User: The target is a YCII-related domain-containing protein from Nocardiaceae, or possibly one domain of it, and a nanobody binds a helical site on it in the model.

Target sequence: MTVYAVQYRYSPELAGERQSARPQHNEWLQSLIARGTALCTGPFADGSGGLLIFESPSRLDLDEILAGDPFSVHNLIHETVIHEWKPLHGRVG

Starting nanobody: EVQLVESGGGLVQAGGSLRLSCVASGITVEDSDLAWYRQPPGNERDWVATIEPGTITYADSVKGRFTVSRDNAKNTLYLQMNSLEPEDTATYYCWDDFNNIWGQGTLVTVSS

What makes up the site?

Expert: Target residues G16, Q19, S20, R22, P23, N26 and Q30, numbering sequentially along each chain rather than by an antibody scheme. All structures and binding effects here come from computation, not experiment.

User: The nanobody's W95, in CDR3, rests against target R22, P23 and N26. What does W95Y do?

Expert: It gives a better predicted binder and becomes the reference. Tyrosine keeps the P23 contact, gives up R22 and hydrogen-bonds to N26. A ring with a polar tip probably suits a proline lying beside an amide.

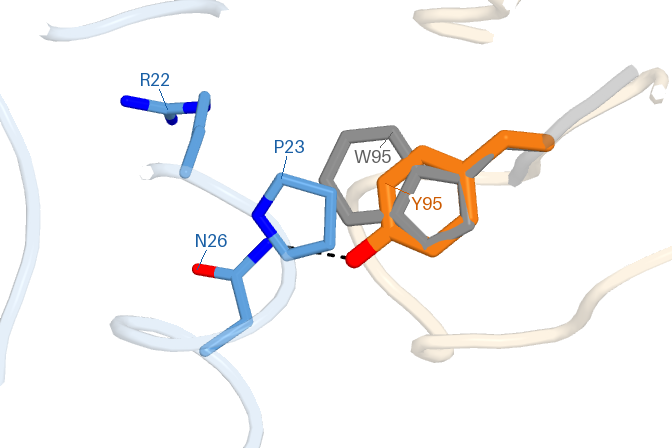
W95Y with target R22, P23 and N26, showing the old side chain in gray, the new one in orange and the target in blue. These views use one predicted model apiece and draw its polar contacts as dashes; only those that persist from model to model count as bonds in the text.

User: S32, in the nanobody's CDR1, has no lasting target contact. What about S32A?

Expert: Predicted binding is essentially unchanged, so the reference stays. Alanine makes no steady contact either.

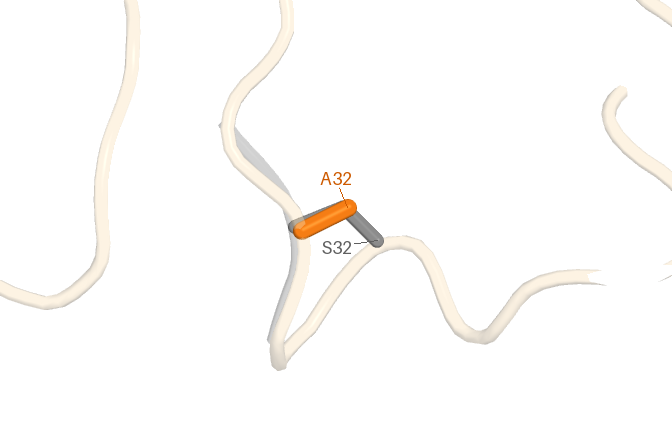
S32A, with no target residue near enough to draw.

User: In CDR3, D97 packs and forms a salt bridge with target R22, and hydrogen-bonds to N26 through side chain and backbone. And D97F?

Expert: It is about level by the score and is not kept. Phenylalanine retains the R22 packing and the backbone bond, while nanobody N100 loses its bond to target Q30. Nanobody E52 takes over the salt bridge and T50 bonds to target Q19, which may compensate.

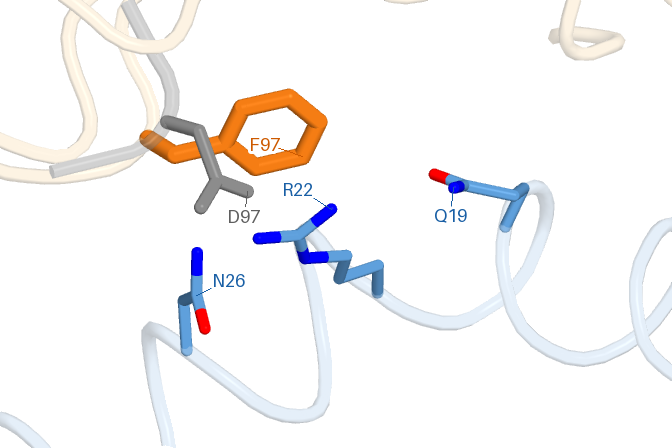
D97F with target Q19, R22 and N26.

User: Y95F/D97S alters the tyrosine touching target P23 and N26, and the aspartate holding R22 and N26. How does it fare?

Expert: This variant is predicted to bind worse. Only F95's packing on P23 and S97's backbone bond to N26 remain at these positions. Losing the salt bridge and both side-chain bonds to N26 is the likely cost, though the mutations cannot be judged separately.

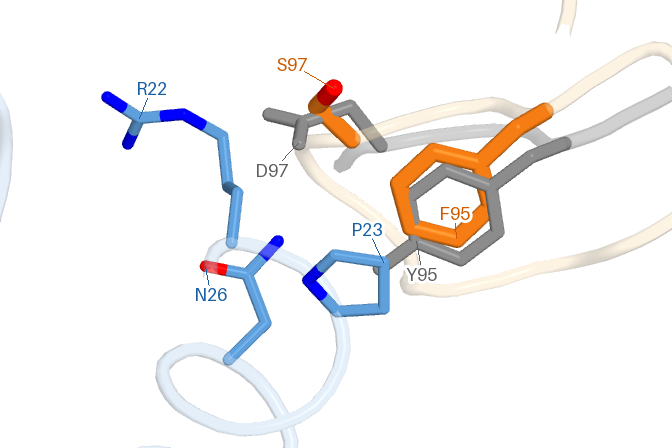
Y95F/D97S with target R22, P23 and N26.

User: What if that aspartate, paired with target R22, is mutated alone as D97Y?

Expert: That is expected to hurt. Tyrosine packs against R22, keeps the backbone bond to N26 and bonds to Q19, while nanobody N100 gains contact with target N26. Unlike with phenylalanine, no replacement salt bridge appears, which may explain the difference.

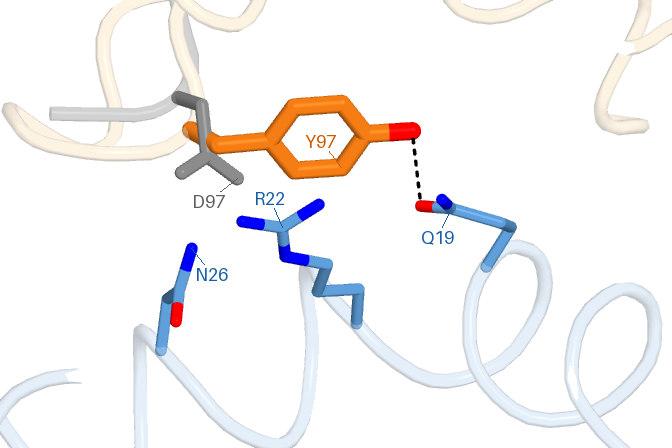
D97Y with target Q19, R22 and N26.

User: Back in CDR1, T28 lacks any steady target contact. Does T28D matter?

Expert: The prediction hardly moves, and the reference stands. The added charge finds no partner on the target.

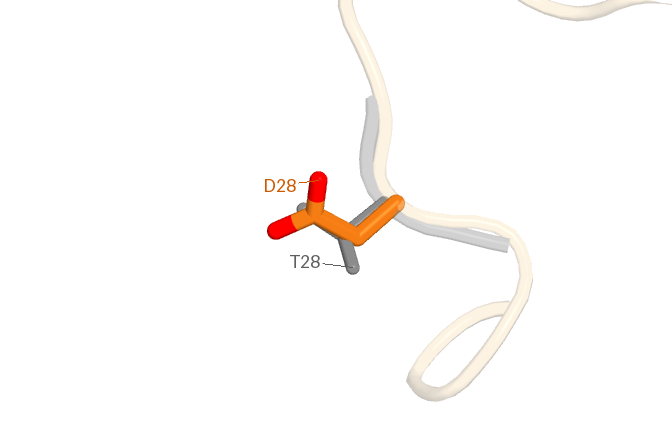
T28D, with no target residue within drawing range.

User: Next is T50H/N100L. T50 in CDR2 grazes target Q19, and N100 in CDR3 packs and hydrogen-bonds with Q30.

Expert: The pair is inferior by the score. H50 lies against Q19, and L100 against N26 and Q30, without the hydrogen bond. The added bulk may fit this polar surface poorly, but either mutation could be responsible.

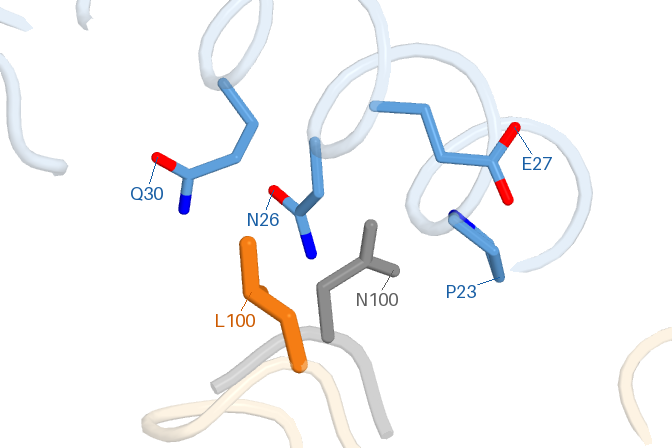
N100L with target P23, N26, E27 and Q30.

User: And Y95F/N100D, where the old side chains hydrogen-bond to target N26 and Q30, respectively?

Expert: It is a far poorer predicted binder, with no reliable placement on the target and so no contacts to interpret. Removing the hydroxyl while putting an acid near target E27 is a possible cause.

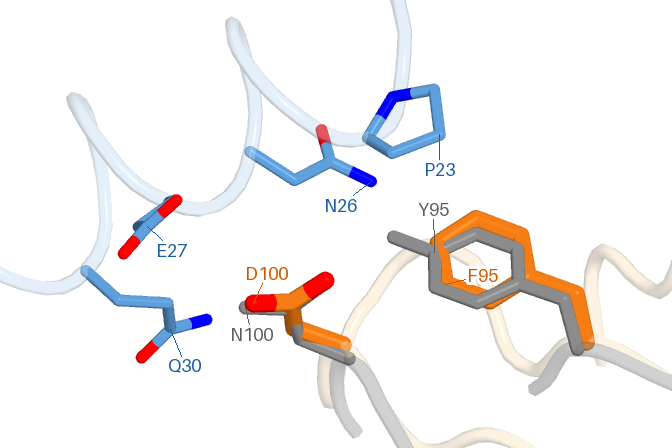
Y95F/N100D with target P23, N26, E27 and Q30.

User: Y95F/D97R replaces both side chains bonded to target N26, including R22's salt-bridge partner. What happens?

Expert: It is predicted to diminish binding sharply, and again the binding position is uncertain. The new arginine might repel target R22, though the missing hydroxyl could also contribute.

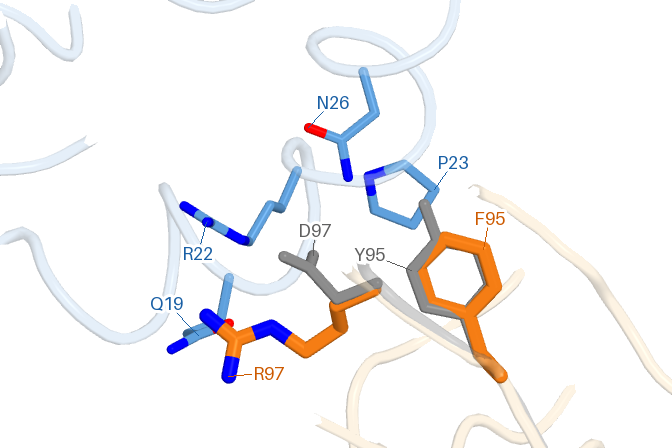
Y95F/D97R laid onto the reference's pose, with target Q19, R22, P23 and N26.

User: In CDR3, F98 has no consistent target contact, while N100 bonds to target Q30. What of F98K/N100T?

Expert: Together they are predicted to boost binding, and this variant becomes the reference. K98 brushes Q30, and T100 packs against N26 and Q30. A compact residue at 100 may fit well, or lysine may suit an exposed spot better than phenylalanine. Neither is tested alone.

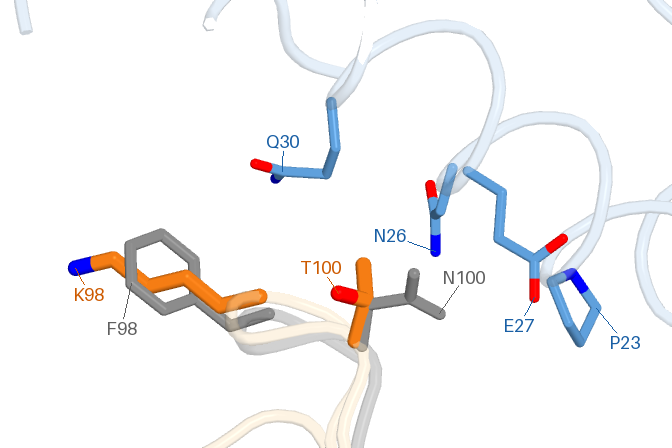
F98K/N100T with target P23, N26, E27 and Q30.

User: How about Y95L, replacing the ring that meets target P23 and bonds to N26?

Expert: It is expected to hurt a great deal. Leucine still touches P23 but cannot bond to N26. Nanobody T100 shifts from target N26 to E27, and W47 and K98 gain backbone bonds to target S20 and Q30. These apparently cannot replace the ring and its hydroxyl.

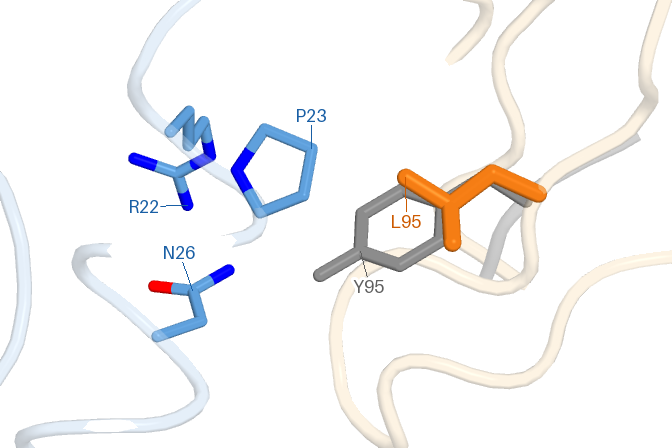
Y95L with target R22, P23 and N26.

User: T100 sits against target N26 and Q30. What does T100A do?

Expert: It is predicted to bind about equally well and is not carried forward. Alanine only skims both residues, suggesting that threonine's packing adds little.

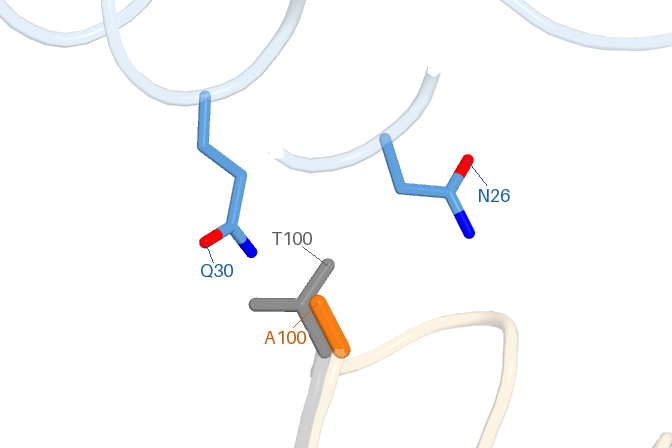
T100A with target N26 and Q30.

User: And D97L/T100D, changing the aspartate on target R22 and N26 and the threonine on N26 and Q30?

Expert: That variant is far inferior by the score. L97 keeps the R22 packing and backbone bond to N26, and nanobody T50 bonds to target Q19, but nothing replaces the salt bridge. D100 makes only faint contact with N26, E27 and Q30, and repulsion from E27 may add to the loss.

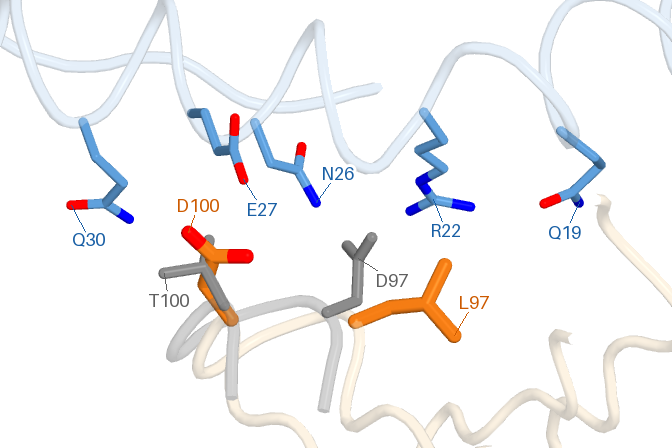
D97L/T100D with target Q19, R22, N26, E27 and Q30.

User: Y95W restores the starting residue in place of the tyrosine on target P23 and N26. What is the result now?

Expert: A poorer predicted binder. Tryptophan again spans R22, P23 and N26 without the hydrogen bond, which suggests that the bond is worth more than broader packing.

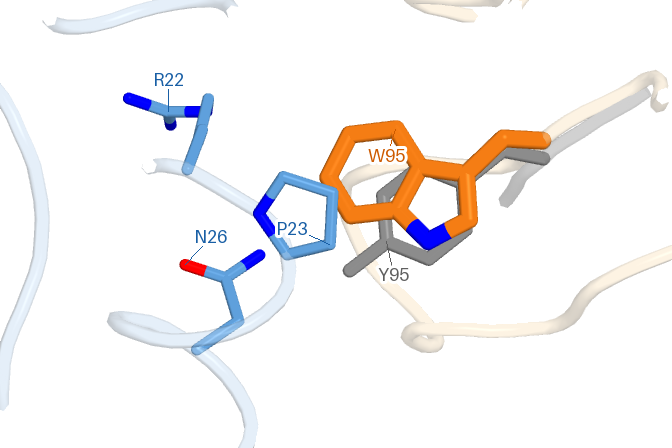
Y95W with target R22, P23 and N26.

User: What about D97P/T100A, where D97 holds target R22 and N26, and T100 lies against N26 and Q30?

Expert: It is predicted to bind much worse. P97 keeps only the backbone bond to N26, and A100 makes glancing contact with N26 and Q30. Since T100A alone is neutral, proline is the likely cause, abandoning R22 and perhaps straining the loop.

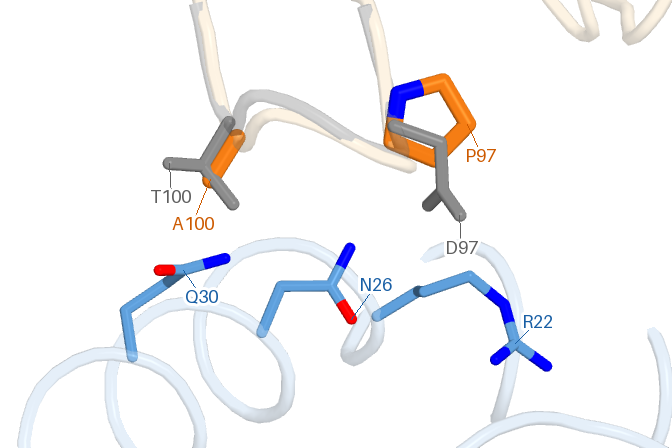
D97P/T100A with target R22, N26 and Q30.

User: T57L/D97Q changes a CDR2 threonine with no stable target contact and the aspartate bound to target R22 and N26. How does it compare?

Expert: It is superior by the score and becomes the reference. Q97 hydrogen-bonds to R22 and N26, keeping the packing and backbone bond, while L57 just reaches Q19. Nanobody E52 forms a salt bridge with target R22, and T50 packs and bonds with Q19. This wider polar network plausibly explains the gain, though neither mutation is isolated.

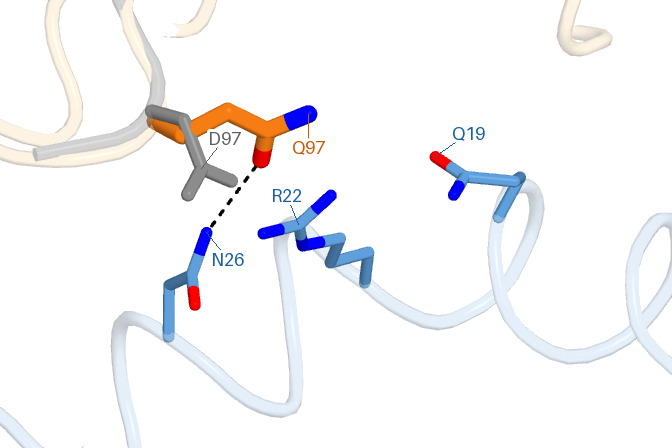
D97Q with target Q19, R22 and N26.

User: Which design is best overall?

Expert: That variant, carrying T57L/W95Y/D97Q/F98K/N100T. It is a far better predicted binder than the start, with a moderately confident interface.

Final nanobody: EVQLVESGGGLVQAGGSLRLSCVASGITVEDSDLAWYRQPPGNERDWVATIEPGTILYADSVKGRFTVSRDNAKNTLYLQMNSLEPEDTATYYCYDQKNTIWGQGTLVTVSS

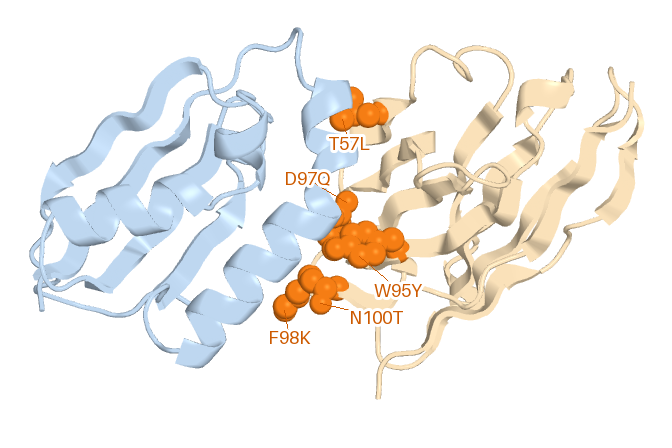
The final complex, with the target pale blue, the nanobody pale orange and the mutated side chains as orange spheres.

User: So what does this target want from a binder?

Expert: The predictions favor tyrosine at nanobody position 95, covering target P23 and bonding to N26. At 97 they favor a polar side chain reaching both R22 and N26, with an acid at 97 or 52 pairing with R22. Position 100 does well with a small, uncharged residue, while T50 bonds to target Q19 and K98's backbone to Q30.

Framework aromatics Y37, W47 and W102 cover target G16, Q19, S20 and P23, though their importance is untested. The CDR1 mutations make little difference.

The predictions argue against leucine or tryptophan at 95, tyrosine or proline at 97, and leaving target R22 without a salt bridge. Phenylalanine at 95, arginine at 97 and aspartate at 100 also look unfavorable, but appear only in paired mutations.